# Fitting a minibinder to a Malassezia dehydratase

The surface this binder covers has three parts: an exposed strand edge, the face of a helix beside it, and the loops around them. It belongs to 4a-hydroxytetrahydrobiopterin dehydratase from Malassezia. The binder, 89 residues long, lays its first strand along that edge and its second helix against the target's helix.

Target sequence: MLLRLRSGWTLAPQPPADDRVQDTLPDALHKVYRFKNFRTAAAFVQQIGNESETQKHHPAILLEWGSVAVWWWSHALEGLHENDYIMAARTDKLAEHAEGYTP

Starting binder sequence: EEEEEEEELSEEDLKIFRKILRKAEEAVENREFTMSAVIKLLRLLAEKNIRVRILIYPDGFFELEADEKNARKVLKLFRRLFKELRLSR

The two are predicted to dock like this:
Amino acid sequence: MLLRLRSGWTLAPQPPADDRVQDTLPDALHKVYRFKNFRTAAAFVQQIGNESETQKHHPAILLEWGSVAVWWWSHALEGLHENDYIMAARTDKLAEHAEGYTP
Amino acid sequence: EEEEEEEELSEEDLKIFRKILRKAEEAVENREFTMSAVIKLLRLLAEKNIRVRILIYPDGFFELEADEKNARKVLKLFRRLFKELRLSR
């Protein structure tokens, strides 16, 4: 599998967990994918979830009715790790074949 | 987006909603919700064309918002999901 990041990835603060919000939350790899409708966006989230279980590495995901935002980072390593870039590339690959994706 | 129907939450609906929410909170706190459970919920929501906003965290915890029109439908699906999950204990 080719490990290439497509356009649209940025470094952005990870979403706050468990109500603790701090100015110094570590950055994550972040991208927003657009879809035709909620059904196709939700199907994409399902594919990400299946891949995350297979790879045993999980993102934060925000699903809205036409978009899917993802954040990849490594808790145990206090920052970004090679696996985060790998999962970002896998997410792009999933999107390229996803019904309703509007790049 | 167009609003094609409106539903009001009755007192009975609110009682059911509170019960389901309490069970959902217990399940999340006990780590009974996993990514696979969230995926099943999303499949059900998509099949019924029920729009929600959901933030899923890496550990399977999630935050869900539905507009007032969809709240009752979401409660029904959530209730079904909890019945299915109980069989996995």
């Amino acid at each position: 599998m080719l490990l290439r990041l497509r356009s649209g990835w940025t470094l952005a603060p990870q979403p706050p967990a468990d109500d603790r919000v701090q100015d110094t939350l570590p950055d994550a790899l972040h991208k927003v994918y657009r879809f035709k409708n909620f059904r196709t966006a939700a199907a994409f989230v399902q594919q990400i979830g299946n891949e995350s279980e297979t790879q045993k590495h999980h993102p934060a995901i925000l699903l809205e009715w036409g978009s899917v935002a993802v954040w990849w980072w490594s808790h145990a390593l206090e920052g970004l790790h090679e696996n985060d870039y790998i999962m970002a590339a896998r997410t792009d690959k999933l999107a390229e074949h996803a019904e309703g994706y509007t790049p | 987006e167009e609003e094609e129907e409106e539903e009001e939450l009755s007192e009975e609906d609110l009682k059911i909603f509170r019960k389901i929410l309490r069970k959902a909170e217990e399940a999340v706190e006990n780590r009974e919700f996993t990514m696979s459970a969230v995926i099943k919920l999303l499949r059900l929501l998509a099949e019924k064309n029920i729009r929600v906003r959901i933030l899923i965290y890496p550990d399977g915890f999630f935050e869900l918002e539905a507009d007032e029109k969809n709240a009752r439908k979401v409660l029904k699906l959530f209730r079904r999901l909890f019945k299915e999950l109980r069989l996995s204990r």

All structures and changes in binding described here are predicted, and none is measured. Each step makes one or two replacements in the binder and is compared with the running best.

## The strand edge

Step 1 replaces I with M at position 54, in the binder's first strand. The isoleucine rests against target L63 and pairs with it through a backbone hydrogen bond. Binding-wise, the variant is predicted to be improved, and it becomes the running best. Methionine keeps the backbone bond but loses the packing. An unbranched, flexible chain may fit more easily, though the contacts alone do not explain the gain.

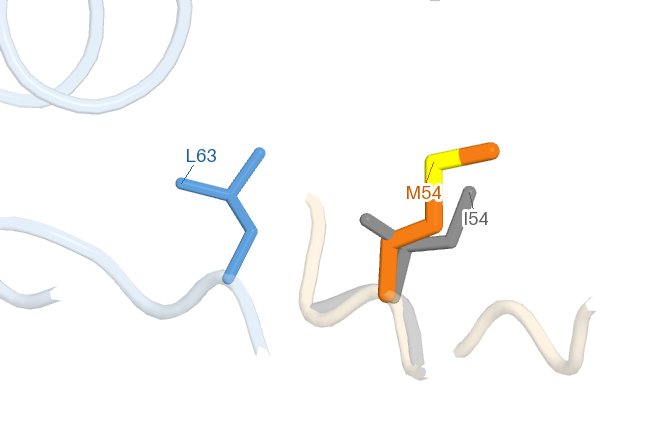
I to M at position 54 beside target L63, with the old side chain gray, the new one orange and target residues blue, as in all close-ups. In every panel, a dashed line is a polar contact in that particular model; some don't hold up in repeat predictions, and the text doesn't count them.

Step 2 combines M to F at position 54 with Y to A at position 57. The methionine pairs with target L63, while the tyrosine touches target A17 and hydrogen-bonds to the backbone of P16. What happens to predicted binding is that it drops sharply, and the pair is discarded. No reliable bound arrangement emerges. A rigid ring may crowd the strand edge, alanine may give up a useful grip on the loop, or both.

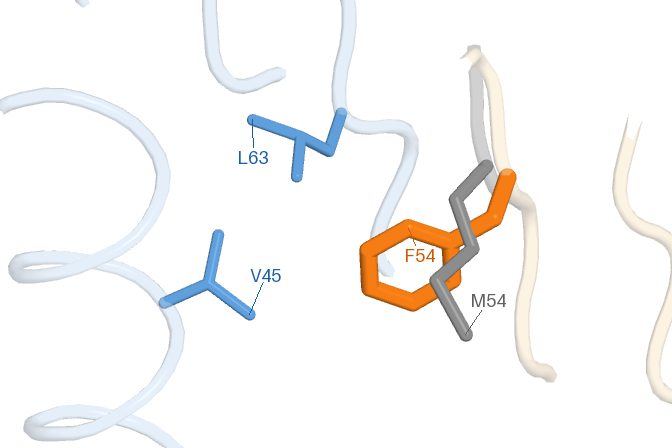
M to F at position 54, with target V45 and L63.

## The helix face and its margins

Step 3 changes M to F at position 35, in the binder's second helix. The methionine lies against target G49, E53 and H58, with a backbone hydrogen bond to E53. This replacement is expected to improve binding, and it is carried forward. Phenylalanine meets target H58, P59 and I61, suggesting that a flat ring suits the spot where the target's loop runs into its strand.

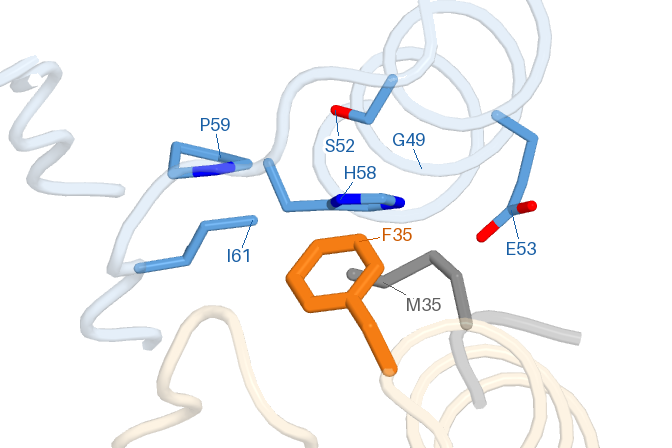
M to F at position 35, with target G49, E53, H58, P59 and I61.

Step 4 tries F to Y at position 35, the ring just placed against target H58, P59 and I61, along with N to D at position 49, a loop residue without lasting target contact. Binding-wise, the modelled variant is essentially unchanged, so the running best stands. Tyrosine stays on H58 and hydrogen-bonds to the backbone of P59, while aspartate makes no steady contact. The new bond may merely offset the lost packing.

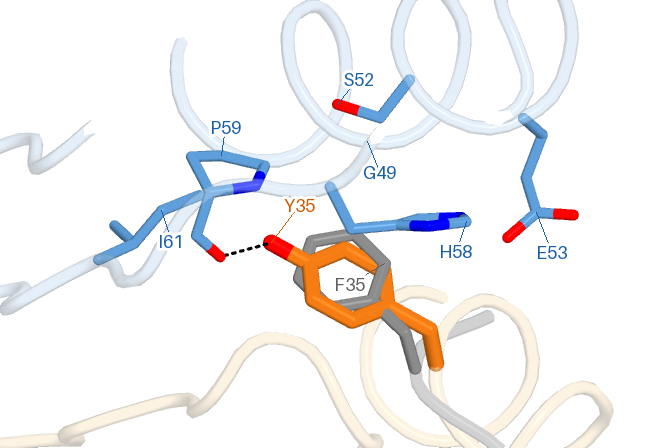
F to Y at position 35, with target H58, P59 and I61.

Step 5 replaces E with K at position 63, in the binder's second strand, where the glutamate has no consistent partner on the target. Computed binding stays put, and the lysine is not kept. It does form a salt bridge with target D18, but exposed charge pairs often gain little because water already satisfies both partners.

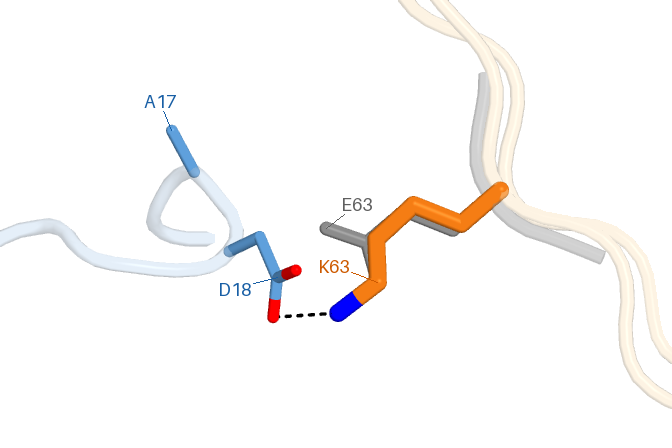
E to K at position 63, with target A17 and D18.

Step 6 pairs A to S at position 46 with I to Q at position 50. The alanine, in the second helix, grazes target F38, A42 and Q46; the isoleucine, in the following loop, brushes F38. The pair is expected to weaken binding greatly and is dropped. Serine hydrogen-bonds to Q46 and glutamine still brushes F38, but binder R51 loses its hold on that ring. Polar groups may be unwelcome near this greasy patch, though neither replacement is tested alone.

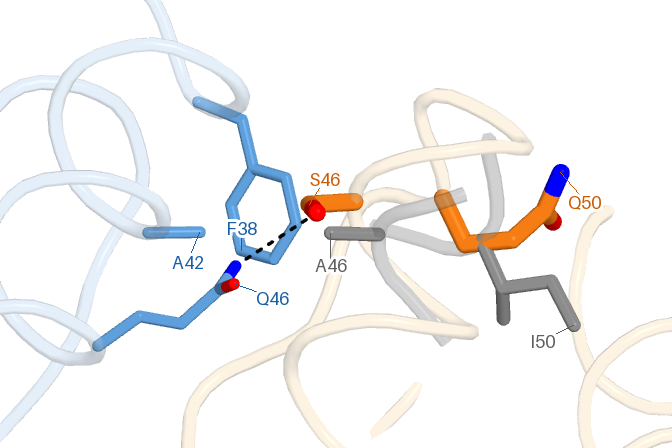
A to S at position 46 and I to Q at position 50, with target F38, A42 and Q46.

## The strand and its flanking loops

Step 7 makes R to N at position 51 and P to E at position 58, at opposite ends of the first strand. The arginine lies on target F38 and W65, and the proline on target H58, P59, A60 and W73. Binding-wise, the variant is predicted to be about the same, and neither replacement stays. Asparagine retains only F38. Glutamate touches H58, hydrogen-bonds to target H75 and pairs with the backbone of P59, which may compensate for lost packing.

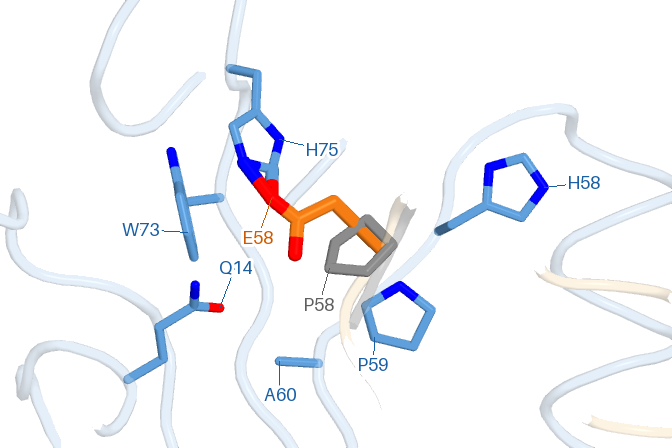
P to E at position 58, with target H58, P59, A60, W73 and H75.

Step 8 combines R to E at position 51, again removing the arginine on target F38 and W65, with E to I at position 63, which has no steady contact. What happens to predicted binding is that it goes up, and both replacements join the running best. The new glutamate packs against F38, and the isoleucine finds no lasting partner. Isoleucine generally favors strands and might steady the binder's sheet, but the contacts offer no clear explanation and the credit cannot be divided.

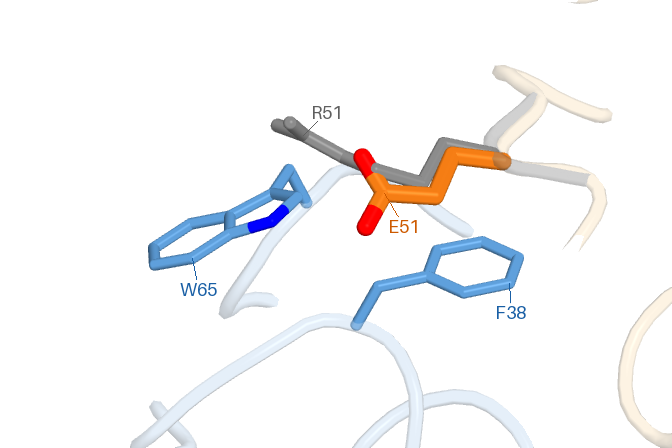
R to E at position 51, with target F38 and W65.

Step 9 changes R to F at position 53. This first-strand arginine lies along target L62 and E64 and forms a salt bridge with E64. The replacement is expected to weaken binding severely, so arginine stays. Phenylalanine touches only E64; elsewhere, binder F35 shifts from target I61 toward G49, and binder P58 leaves target A60. Arginine probably suits the site because it offers both a greasy stem for the leucine and a charged tip for the glutamate.

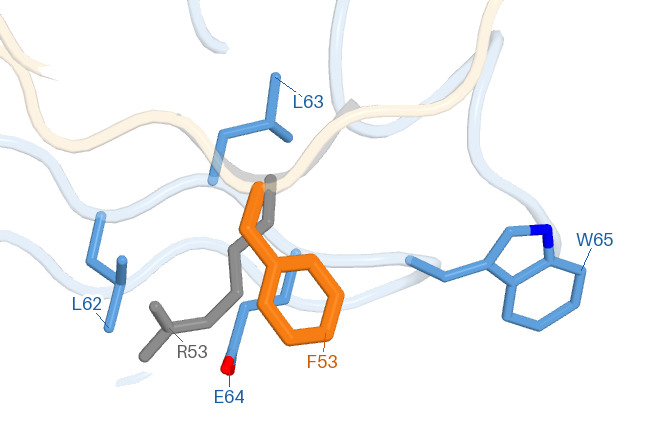
R to F at position 53, with target L62 and E64.

## Where helix and strand meet the target

Step 10 replaces S with G at position 36, where the binder's serine sits against target E53. Binding-wise, the computed result is about even, and the running best is retained. Glycine hardly reaches E53, while binder F35 picks up target G49. The serine side chain seems to contribute little.

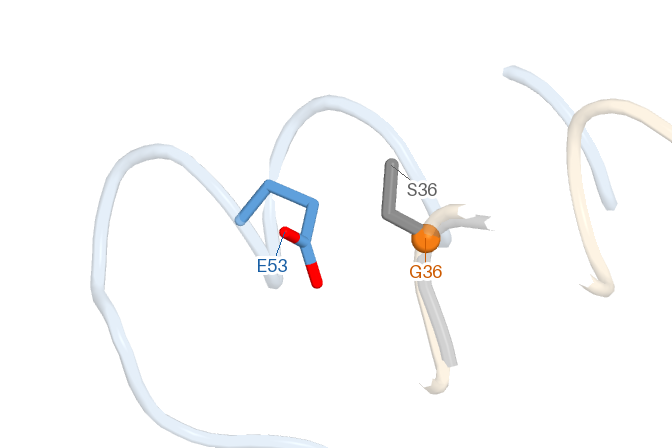
S to G at position 36, with target E53.

Step 11 joins L to Y at position 42 with I to S at position 56. The leucine packs against target V45 and L63, and the isoleucine pairs with the backbone of target I61. Modelled binding goes down, and both are set aside. The new residues preserve those contacts, but binder F35 moves off I61 toward target G49 and S52. Tyrosine's bulk could displace the helix, or serine could support the strand less well.

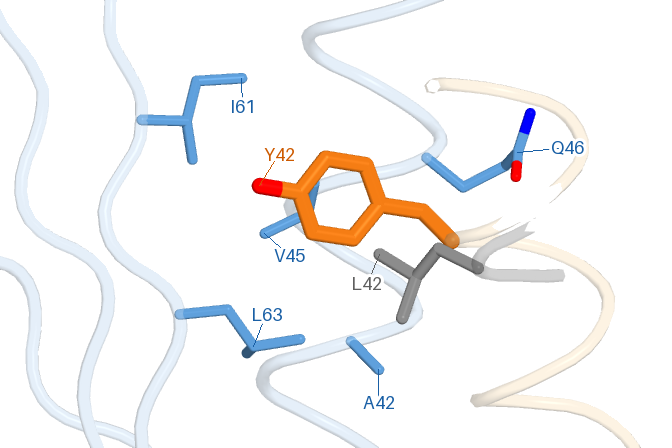
L to Y at position 42, with target V45, I61 and L63.

Step 12 tries P to L at position 58, where the binder's proline nestles among target H58, P59, A60 and W73. This is expected to weaken binding, so proline remains. Leucine keeps H58 and W73, reaches target H75 and bonds to the backbone of P59, but no longer packs on P59 or A60. Proline's compact ring may fit best, with leucine lacking the side-chain hydrogen bond that glutamate offered in exchange.

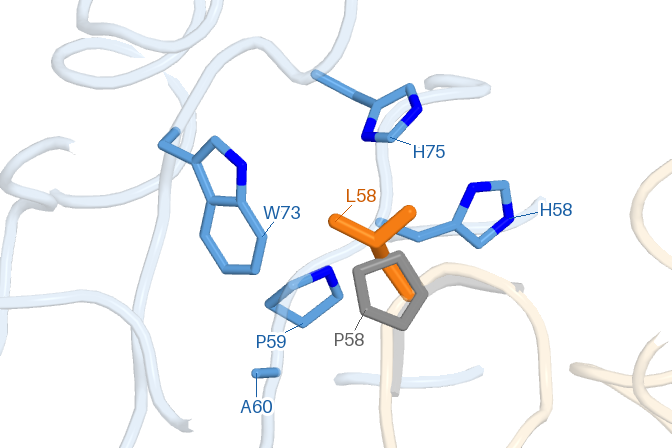
P to L at position 58, with target H58, P59, A60, W73 and H75.

Step 13 makes S to A at position 36, which touches target E53, and F to Y at position 61, a second-strand residue without steady contact. Binding-wise, the variant is predicted to be unchanged, and it is not adopted. Alanine still meets E53, and tyrosine only skims target A17 and D18. Both sites appear to tolerate conservative changes.

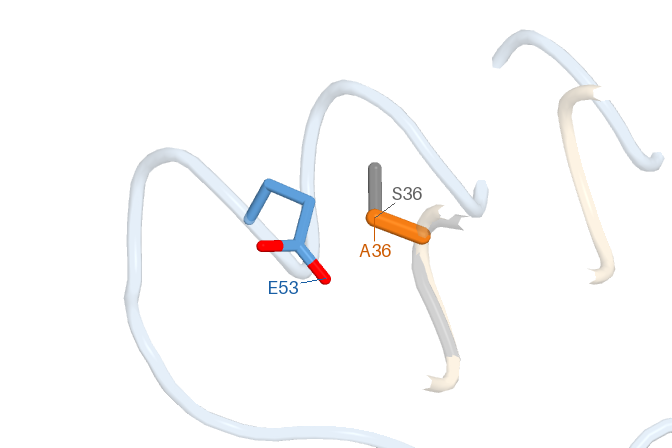
S to A at position 36, with target E53.

Step 14 changes F to L at position 35, removing the ring from target H58, P59 and I61. What happens to computed binding is that it falls, so phenylalanine stays. Leucine touches target G49 and H58 but misses P59 and I61, much as methionine did. Being hydrophobic is apparently not enough here.

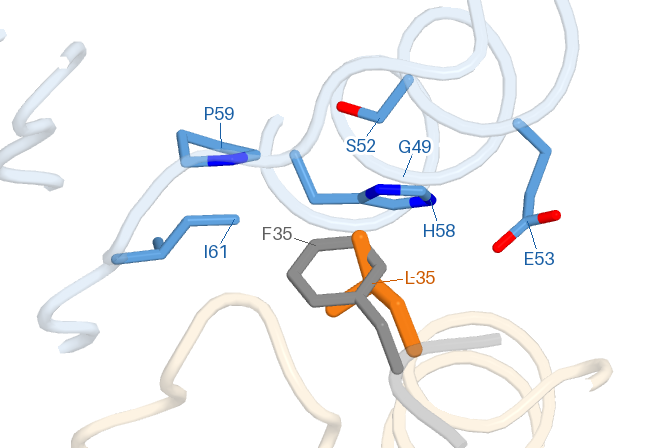
F to L at position 35, with target G49, H58, P59 and I61.

## The target's sheet and neighboring surfaces

Step 15 combines I to S at position 20 with L to M at position 55. The isoleucine, in the binder's first helix, has no steady target contact; the leucine, in the first strand, rests on target L62. The pair is expected to improve binding and becomes the running best. Serine also makes no lasting contact, while methionine spreads across target P15, I61, L62 and W71, and binder F35 lets go of I61. The wider hydrophobic coverage is a plausible cause, but this step does not isolate it.

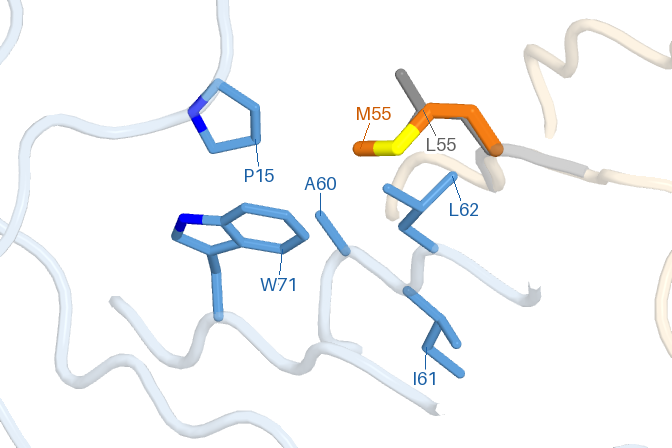
L to M at position 55, with target P15, I61, L62 and W71.

Step 16 replaces I with L at position 39, where the binder's helix presses on target Q46 and G49. Binding-wise, the modelled variant is impaired, and isoleucine is retained. Leucine keeps G49 but trades packing on Q46 for a hydrogen bond involving the backbone. Since glycine lets neighbors approach closely, the position of a side chain's branch may matter at this spot.

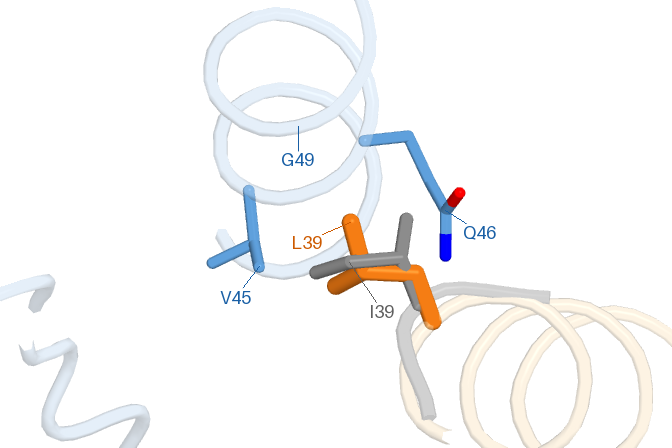
I to L at position 39, with target V45, Q46 and G49.

Step 17 tries F to R at position 35, whose ring now rests on target H58 and P59. Predicted binding goes down, and the running best holds. Arginine forms a salt bridge with target E53 and a hydrogen bond with H58, but P59 is lost, and binder L42 slips off target L63. The polar links seem a poor exchange for the ring's fit.

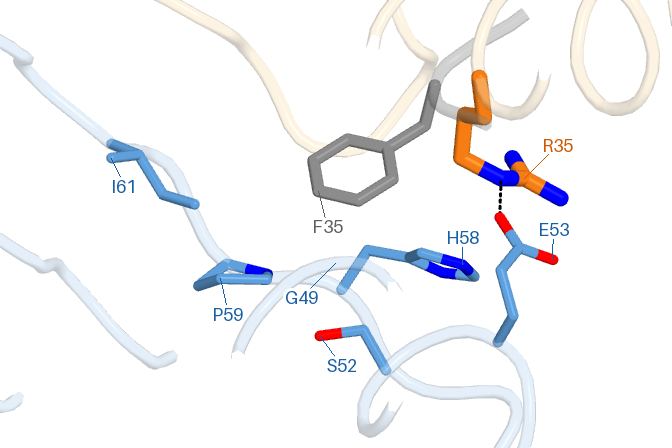
F to R at position 35, with target E53, H58 and P59.

Step 18 makes I to L at position 39, against target Q46 and G49, together with Y to F at position 57. The tyrosine covers target P15, P16 and A17 and hydrogen-bonds to the backbone of P16. The combination is expected to weaken binding and is left behind. Leucine behaves as before, while phenylalanine keeps the packing without the hydrogen bond. Because the leucine is unfavorable alone, the hydroxyl's value remains uncertain.

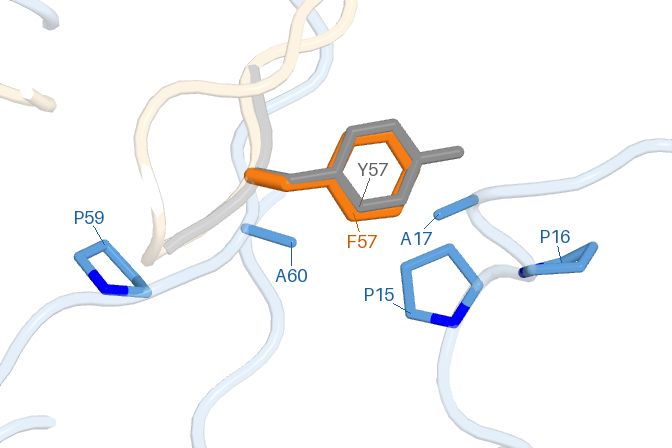
Y to F at position 57, with target P15, P16 and A17.

Step 19 pairs S to A at position 36 with M to L at position 55. The serine now touches and hydrogen-bonds to target E53, and the methionine spans target P15, I61, L62 and W71. Binding-wise, the computed variant is about level, so neither replacement is kept. Alanine loses the hydrogen bond, leucine touches only P15 and L62, and binder E51 loses a hydrogen bond to target W65. That so little changes cautions against crediting methionine alone for the gain in step 15.

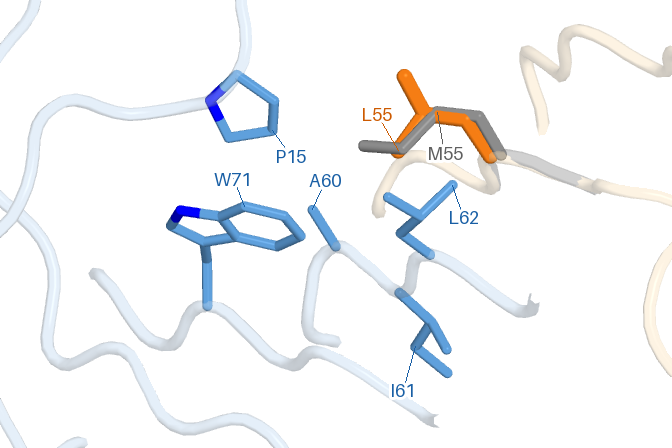
M to L at position 55, with target P15, I61, L62 and W71.

## The whole interface

The best design overall is the one from step 15, carrying binder S20, F35, E51, M54, M55 and I63. It is predicted to bind far better than the start, and its interface is modelled with confidence.

Final binder sequence: EEEEEEEELSEEDLKIFRKSLRKAEEAVENREFTFSAVIKLLRLLAEKNIEVRMMIYPDGFFILEADEKNARKVLKLFRRLFKELRLSR

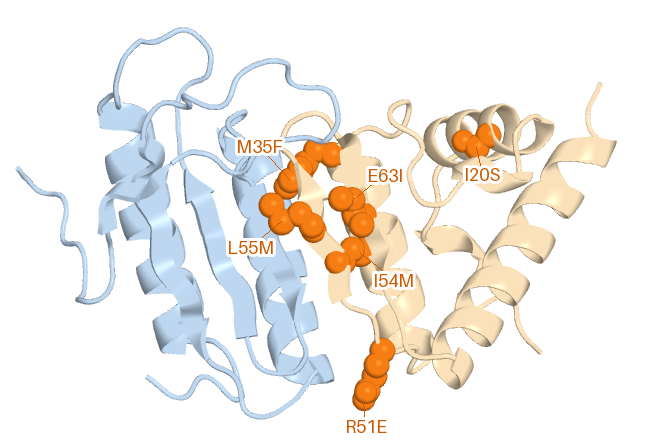
The final complex, with the target pale blue, the binder pale orange and side chains that differ from the start as orange spheres.

The predictions favor a binder strand whose positions 54 and 56 pair with the backbone of target L63 and I61, with flexible methionine preferred to isoleucine at 54. Along that stretch they favor arginine at 53 for target L62 and E64, methionine or leucine at 55, and proline at 58 against the target's H58 loop. Tyrosine at 57 covers target P15 to A17, although its contribution is never isolated.

On the binder's helix, they favor an aromatic ring at 35 against target H58 and P59, and isoleucine at 39 against Q46 and G49. Leucine at 42 covers target V45 and L63, and position 36 accepts several small residues. Glutamate at 51, beside target F38, and isoleucine at 63 are favored as a pair.

The predictions argue against leucine at 35, 39 or 58, arginine at 35 and phenylalanine at 53. They also disfavor three combinations: phenylalanine at 54 with alanine at 57, tyrosine at 42 with serine at 56, and polar residues at both 46 and 50. On this surface they generally reward close fit more than an added hydrogen bond or salt bridge.